A phenylalanine on a loop of the target, held between antibody side chains, was the landmark of this site. The target was a ClpS core domain-containing adaptor protein from Chamaesiphon, and the binder was an antibody Fv. Every structure and binding effect described here was computed rather than measured.

Target sequence: MSVETIEQRSTSRKLAPNYRVLLHNDDFNSMEHVVQVLMTNIPHMSETKAISVMMEAHQNEMALVIVCNQEHAEHYCDVLKSHGLTSTIEPAE

Starting antibody: VH: QVQLVQSGAEVKKPGSSVKVSCKASGGTDTSKGFSWVRQAPGQGLEWMGWIRLSDGFTNYAQKFQGRVIITADESSNTAYMELNSLKSEDTAVYYCAKRRRRRRSRRRKQNVKPLEIWGQGTMVTVSS VL: DIVLTQTPLSLPVSLGDQASISCRSSQSLVTLMGESALHWYLQKPGQSPKLLIYKASNRASGVPDRFSGSGSGTDFTLKISRVEAEDLGVYFCSQNLNGQTYTFGAGTKLELK

Predicted structure:
């Protein structure tokens, strides 16, 4: 392995890391509200995908919504929270 | 059982503000949301808004947007409703209400529960 | 906003009569799980509202079986098979389809003829 090979991998890693936007289960929002908020505010969120994300959060307490850069992840998380949903972000591994 | 106890009746002048409190006590209650509903004399029920105690999220009915402020103190399990710029039309009984404690069930979890637990009501009279 | 329209606004009865109260919603109240987000309350004079029926047809704890709810979608009915004096008061329907927010019908006053 050459030094150039190591540097190339490091450069690629700088371009790879993103953030995961997570939806958490809650006691207050109806399933319809969750689905509507996801479809309206998350890019490329079909009805089928939104139902799947909502059901996963409902059943498993947490679901992945989208992977994007930190700025967008913070925005989506804030938008979800502004509609009464529970959301967090974390670095993607 | 969970009980909701509200602050006492108030007489206010037009243009002033009122702040009503609602304390939840008794029983185990994992539902941390409070709704406020008012009823003018001889009239129906109007939902005003709600607050989630855990994070302070609020949502208000459009009619009251800009005049109502709902706050809470999670440590005392108490919610507050403040209504500003009072008019004679704001004379009403103000209720706080909560959803019943969430039942743990693997079969279904539905978040369209009714307002089941109601405070005794607080009469607010707005007159000159 | 989802509007609930109750009919009649006043329902005079004799004790022992059957009573029927209608609630119509401006849009469907059916959830993704097939349940209706429609509830019924009784308010007696000087009292807070008391829940009677939740999710269209389920009786709340302690509610006599002479009360029944039916309907789906946009049209709902509360029935009292044999009216008793303790049943007099104002009946409200209410909805919370989005889970967070509520609206109420205008009420139906059940009163003696």
């Amino acid at each position: 392995m050459s030094v150039e090979t190591i540097e190339q991998r490091s450069t690629s890693r700088k371009l790879a890391p993103n953030y995961r936007v997570l939806l958490h289960n809650d006691d207050f929002n109806s399933m319809e509200h969750v689905v509507q908020v996801l479809m309206t505010n998350i890019p490329h969120m079909s009805e089928t995908k939104a139902i799947s994300v909502m059901m996963e959060a409902h059943q498993n307490e947490m679901a992945l919504v989208i992977v994007c850069n930190q700025e967008h992840a913070e925005h989506y998380c804030d938008v979800l929270k502004s509609h009464g949903l529970t959301s967090t972000i974390e670095p993607a591994e | 059982q969970v009980q909701l106890v509200q602050s006492g009746a108030e007489v206010k002048k037009p243009g002033s503000s009122v702040k009503v409190s609602c304390k939840a006590s008794g029983g185990t209650d994992t539902s941390k949301g409070f709704s406020w509903v008012r009823q003018a004399p001889g009239q129906g029920l109007e939902w005003m808004g709600w607050i989630r105690l855990s994070d302070g999220f609020t949502n208000y009915a459009q009619k009251f947007q800009g005049r109502v402020i709902i706050t809470a103190d999670e440590s005392s399990n108490t919610a507050y409703m403040e209504l500003n710029s009072l008019k004679s039309e704001d004379t009403a009984v103000y209720y706080c209400a909560k959803r019943r404690r969430r039942r743990r069930s693997r079969r279904r979890k539905q978040n369209v529960k009714p307002l089941e637990i109601w405070g005794q009501g607080t009469m607010v009279t707005v007159s000159s | 906003d989802i509007v609930l329209t109750q009919t009649p606004l006043s329902l005079p009865v004799s004790l022992g009569d059957q009573a029927s109260i209608s609630c119509r919603s401006s849009q469907s109240l059916v959830t993704l799980m097939g349940e209706s987000a429609l509830h019924w309350y009784l308010q007696k004079p000087g009292q807070s509202p008391k829940l009677l029926i939740y999710k269209a047809s389920n009786r709340a704890s302690g509610v006599p079986d002479r009360f029944s709810g039916s309907g789906s979608g946009t049209d709902f009915t509360l029935k009292i098979s044999r009216v008793e004096a303790e049943d007099l008061g104002v009946y409200f329907c209410s909805q919370n389809l989005n889970g967070q927010t509520y609206t109420f019908g205008a009420g139906t006053k059940l009163e003696l003829k």

Numbering runs sequentially along each chain, without an antibody scheme. At the start, heavy-chain Trp50 and Arg52 lay against that phenylalanine, Phe28, while the light chain covered target Asn29 through His33. Each variant was built on, and compared with, the best design so far: the incumbent.

The first variant changed light-chain Gln100 to Ile, in CDR-L3, and ranked far lower. The glutamine had hydrogen-bonded to target Asn29, His33 and the backbone of His83. An isoleucine side chain cannot make such bonds, which may explain why no reliable bound arrangement emerged.

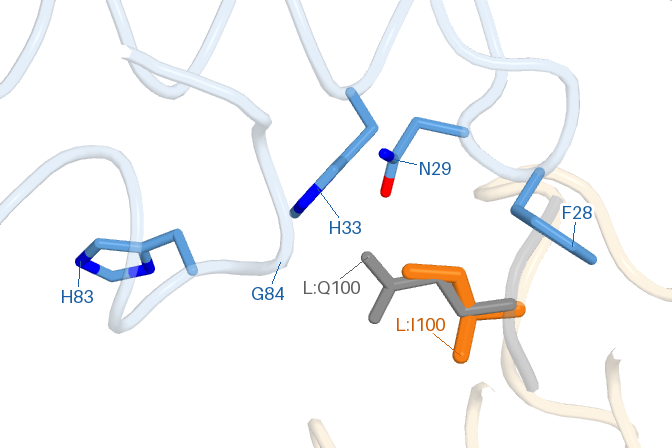
Light-chain Gln100 to Ile near target Asn29, His33 and His83, with the old side chain gray, the new one orange and target residues blue. Throughout, dashed lines are the polar contacts of just the one model drawn; the text goes by what most predictions agree on, which may be fewer bonds.

Changing heavy-chain Arg52 to Gly, in CDR-H2, was predicted to impair binding severely. Arginine had rested against target Phe28 and hydrogen-bonded to the backbone of Gly84. Glycine has no side chain for either job, a likely reason the antibody could not be placed with confidence.

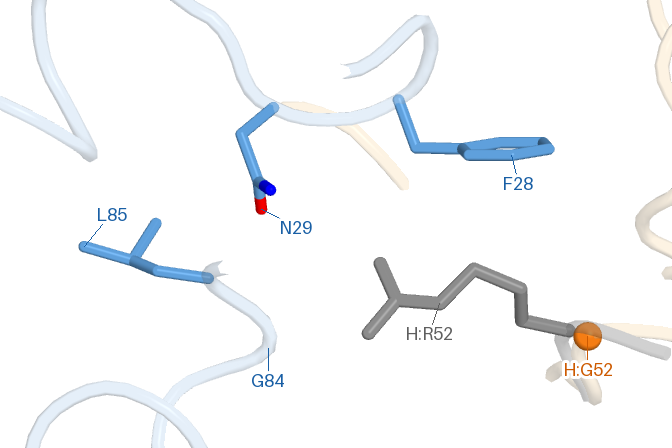
Heavy-chain Arg52 to Gly near target Phe28 and Gly84, with the variant laid onto the earlier pose.

The next variant combined heavy-chain Gly33 to Ser, Phe57 to Leu and Lys109 to Thr with light-chain Gly99 to Glu, and it ranked lower. Leucine only grazed the target where phenylalanine had covered His83 and Gly84, and threonine gave up a salt bridge to target Glu61. The new serine and glutamate met target Phe28 and His33, respectively, but light-chain Gln100 lost its hydrogen bonds to Asn29 and His33. No single replacement could be blamed, and the starting design remained the incumbent.

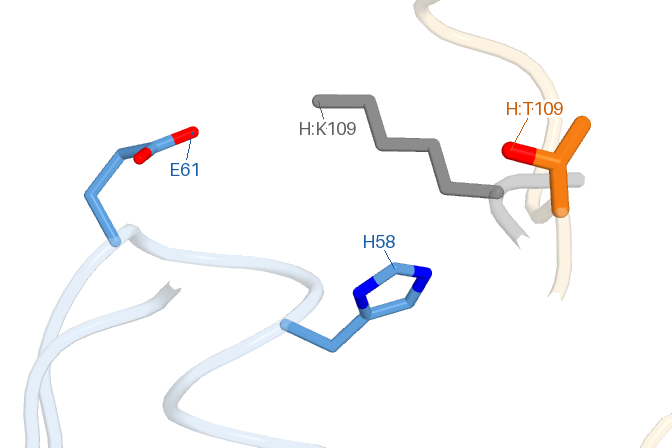
Heavy-chain Lys109 to Thr beside target His58 and Glu61.

Light-chain Leu32 to Met, in CDR-L1, was predicted to improve binding and was carried forward. Methionine preserved leucine's contacts with target Met31 and Glu32, including a backbone hydrogen bond, and also reached Val35, Ile51 and Met54. Its longer, flexible side chain seemed to suit this greasy helical surface, even though the heavy chain shed some contact with target His58 and Phe28.

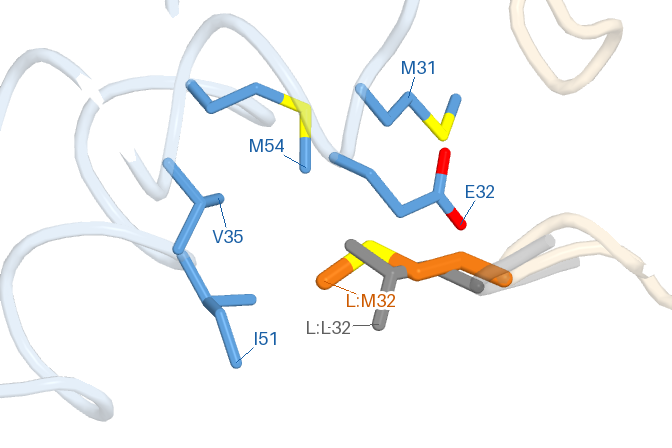
Light-chain Leu32 to Met among target Met31, Glu32, Val35, Ile51 and Met54.

Tried on the new incumbent, light-chain Gln100 to Ile again ranked far lower. Glutamine had the same polar partners as before, plus a backbone-to-backbone hydrogen bond with target Phe28. With isoleucine, the modelled complex was once more unreliable, suggesting that this spot needed hydrogen bonding more than hydrophobic bulk.

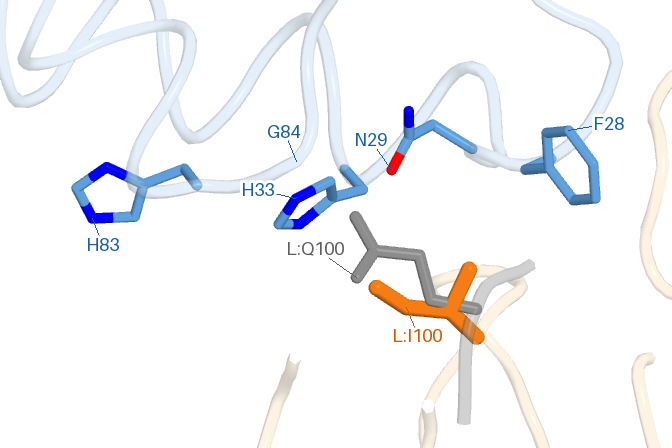
Light-chain Gln100 to Ile beside target Phe28, Asn29, His33 and His83.

Heavy-chain Arg108 to Ile, in CDR-H3, left the ranking about the same. Arginine had only brushed target Met55, His58 and Gln59, whereas isoleucine settled against them. The added contact brought no clear predicted benefit, and the replacement was not kept.

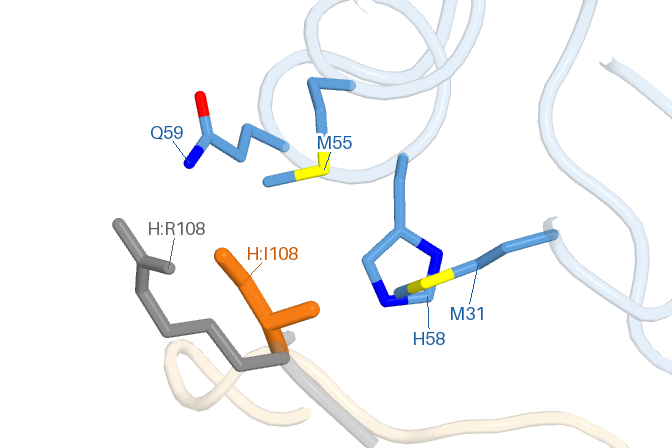
Heavy-chain Arg108 to Ile near target Met31, Met55, His58 and Gln59.

In the same loop, heavy-chain Arg99 to Ser was predicted to impair binding. Arginine had hydrogen-bonded to the backbone of target Asp27 and leaned on Phe28. Serine, probably too short to span the gap, made no lasting contact, and light-chain Gln100 also lost its packing against target Asn29.

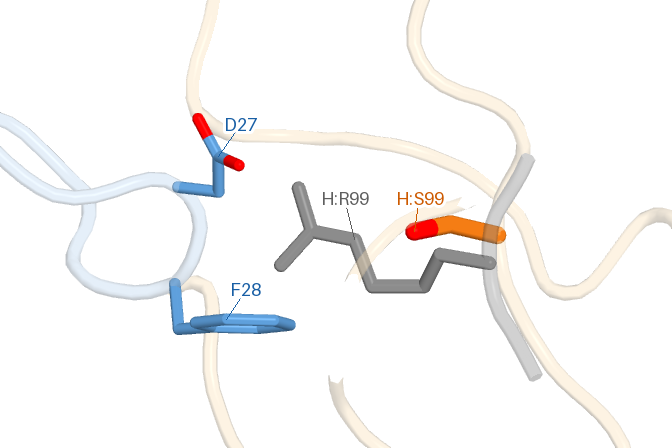
Heavy-chain Arg99 to Ser beside target Asp27 and Phe28.

With heavy-chain Gln110 to Tyr, also in CDR-H3, the design ranked far higher and became the incumbent. Glutamine had engaged target Met31 and Glu32. Tyrosine lodged between the target's loop residues Asn25, Asp26, Asn29 and Ser30 and its helical residues Met31, Val34, Met54, Ala57 and His58. It hydrogen-bonded to the backbone of target His24, with further backbone hydrogen bonds to Asp26 and His58.

A large ring tipped with a hydroxyl plausibly suited this pocket, filling hydrophobic space while satisfying a polar partner. Its heavy-chain neighbours adjusted too: Arg108 picked up target Asn25, while Asn111 gave up contacts with the target loop.

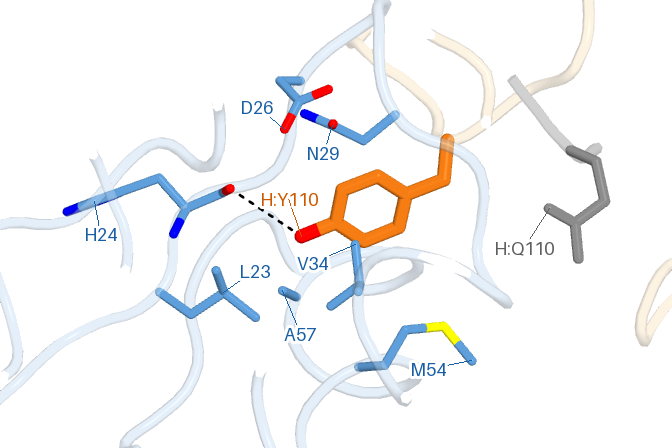
Heavy-chain Gln110 to Tyr among target His24, Asp26, Val34, Met54 and Ala57, with the old binder laid onto the new pose.

Next door, heavy-chain Lys109 to Ala made little difference to predicted binding. Lysine had touched target His58 and formed a backbone hydrogen bond with Asp27, while alanine paired its backbone with that of Asp26. The long side chain appeared dispensable, but the incumbent stayed.

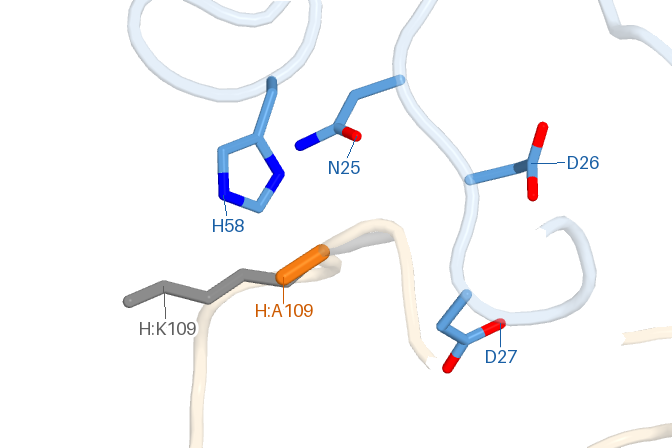
Heavy-chain Lys109 to Ala near target Asp26, Asp27 and His58.

A variant carrying heavy-chain Gly33 to Val, Phe57 to Ile, Arg101 to Ile and Arg108 to Phe ranked lower. Valine gained contact with target Phe28, but Ile57 reached only Ser82, where the ring had also covered His83 and Gly84. The salt bridges from Arg101 to target Asp27 and from Arg108 to target Glu61 disappeared, as did light-chain backbone pairing with target Phe28 and Ser30. Any of these losses could have contributed.

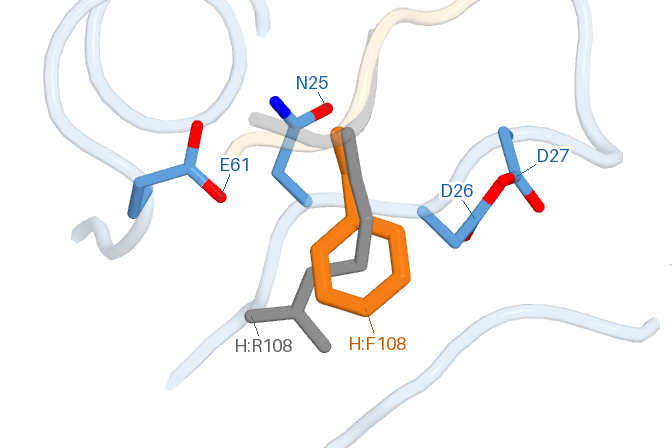
Heavy-chain Arg108 to Phe beside target Asn25, Asp26, Asp27 and Glu61.

Heavy-chain Lys113 to Arg ranked about level with the incumbent and was set aside. This CDR-H3 lysine had no consistent target contact, and arginine merely skimmed target Asp27. Swapping positive side chains at the fringe of the interface apparently mattered little.

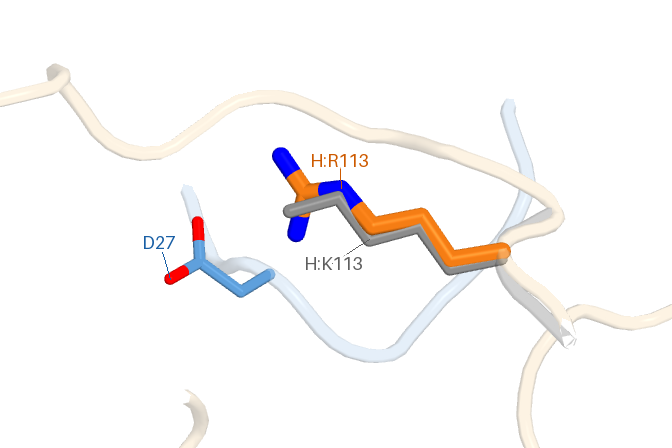
Heavy-chain Lys113 to Arg near target Asp27.

Heavy-chain Arg108 to Ile then returned, now alongside Tyr110, and predicted binding was essentially unchanged. Isoleucine retained the backbone hydrogen bond to target Asn25 and lay against Asp26 and Asp27, but could not form arginine's salt bridge with Glu61. That charge pair therefore seemed optional, although arginine remained in the incumbent.

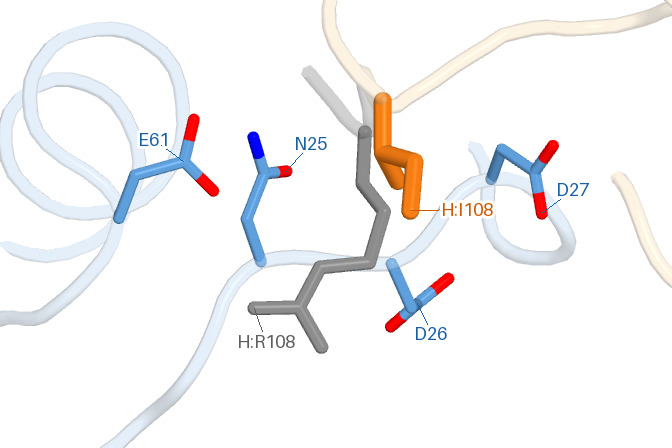
Heavy-chain Arg108 to Ile beside target Asn25, Asp26, Asp27 and Glu61.

Reversing a charge, heavy-chain Lys109 to Glu, barely moved the ranking and was not adopted. Glutamate lost lysine's contact with target His58, kept the backbone hydrogen bond to Asp27 and added backbone pairing with Asp26. As with alanine, the position seemed to work mainly through its backbone.

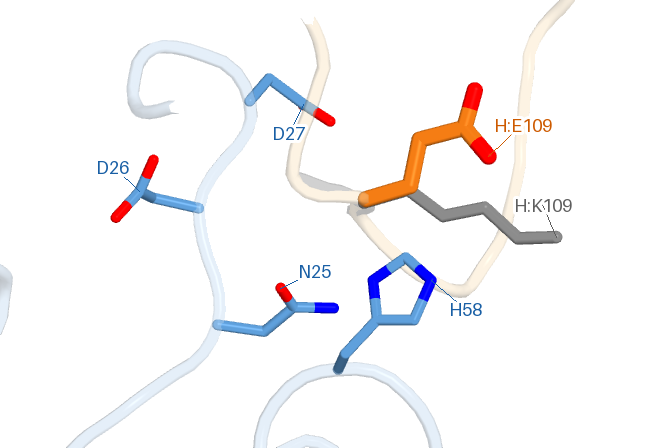
Heavy-chain Lys109 to Glu near target Asp26, Asp27 and His58.

Heavy-chain Ser31 to Ala, Phe57 to Tyr and Arg101 to Lys, together with light-chain Leu97 to Tyr, were predicted to improve binding, and all entered the incumbent. Alanine came just within reach of target Phe28, where serine had made no stable contact. Tyr57 kept an aromatic ring on target Ser82, His83 and Gly84, and Lys101 preserved the salt bridge to target Asp27 while also nestling against it. Light-chain Tyr97 held its backbone hydrogen bond to target Ser30 and added contact with Glu32. The set may have worked by extending contacts while conserving existing ones, but no replacement was tested alone.

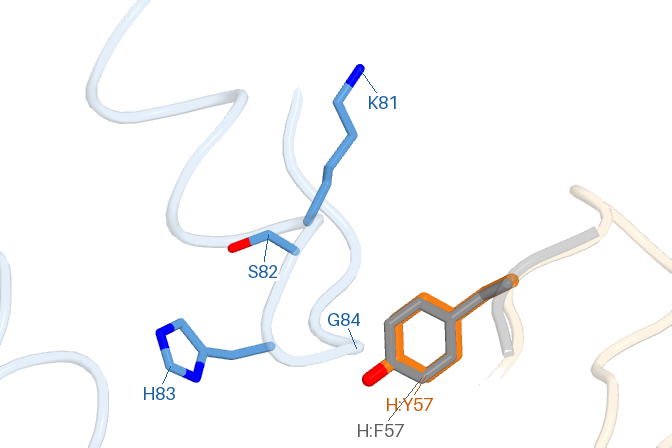
Heavy-chain Phe57 to Tyr beside target Lys81, Ser82, His83 and Gly84.

Combining heavy-chain Trp50 to Thr, Arg108 to Lys and Tyr110 to Ile with light-chain Gly99 to Thr gave a variant that ranked far lower. Thr50 scarcely reached target Phe28, where tryptophan had rested. Heavy-chain positions 108 and 110 lost their hold on the target, and Lys101 lost its salt bridge to Asp27. New contacts between the light-chain threonine and target Ser30 did not compensate. Emptying the tyrosine's pocket was a plausible cause, though inseparable from the other changes.

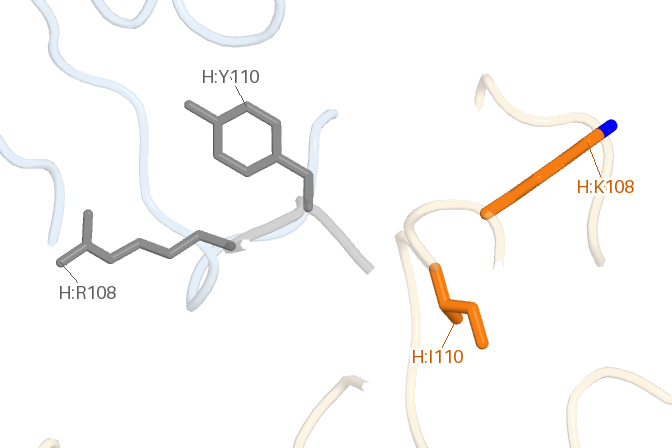
Heavy-chain Tyr110 to Ile and Arg108 to Lys, with the old binder laid onto the new pose and no target residue drawn.

The best design overall carried heavy-chain Ser31 to Ala, Phe57 to Tyr, Arg101 to Lys and Gln110 to Tyr, plus light-chain Leu32 to Met and Leu97 to Tyr. It ranked far higher than the start, and its interface was predicted with confidence.

Final antibody: VH: QVQLVQSGAEVKKPGSSVKVSCKASGGTDTAKGFSWVRQAPGQGLEWMGWIRLSDGYTNYAQKFQGRVIITADESSNTAYMELNSLKSEDTAVYYCAKRRKRRRSRRRKYNVKPLEIWGQGTMVTVSS VL: DIVLTQTPLSLPVSLGDQASISCRSSQSLVTMMGESALHWYLQKPGQSPKLLIYKASNRASGVPDRFSGSGSGTDFTLKISRVEAEDLGVYFCSQNYNGQTYTFGAGTKLELK

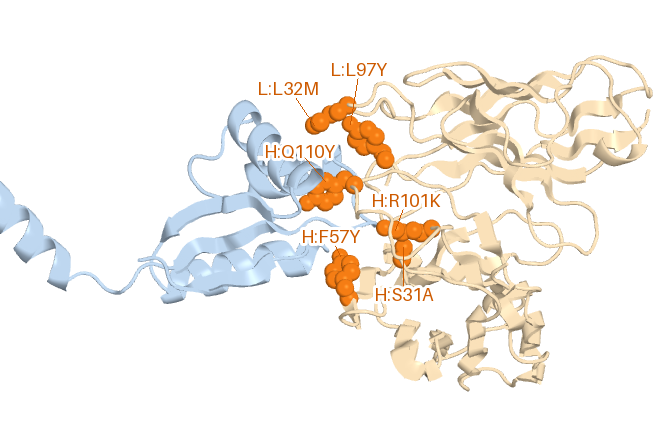
The whole final complex, with the target pale blue, the binder pale orange and side chains that differ from the start as orange spheres.

Against this target, the predictions favored a tyrosine at heavy-chain 110 to fill the pocket by target Val34, Met54 and Ala57, and a flexible methionine at light-chain 32 for the adjoining hydrophobic surface. They also favored polar side chains long enough to bond with the target around Phe28: glutamine at light-chain 100 and arginines at heavy-chain 52 and 99. Aromatic rings at heavy-chain 50 and 57 and light-chain 97, and a positive charge at heavy-chain 101 facing target Asp27, had support only from combined replacements. Heavy-chain 108, 109 and 113 tolerated the single replacements tried. The clearest things to avoid, by these predictions, were shortening heavy-chain Arg52 or Arg99 and trading the hydrogen bonds of light-chain Gln100 for a purely hydrophobic side chain.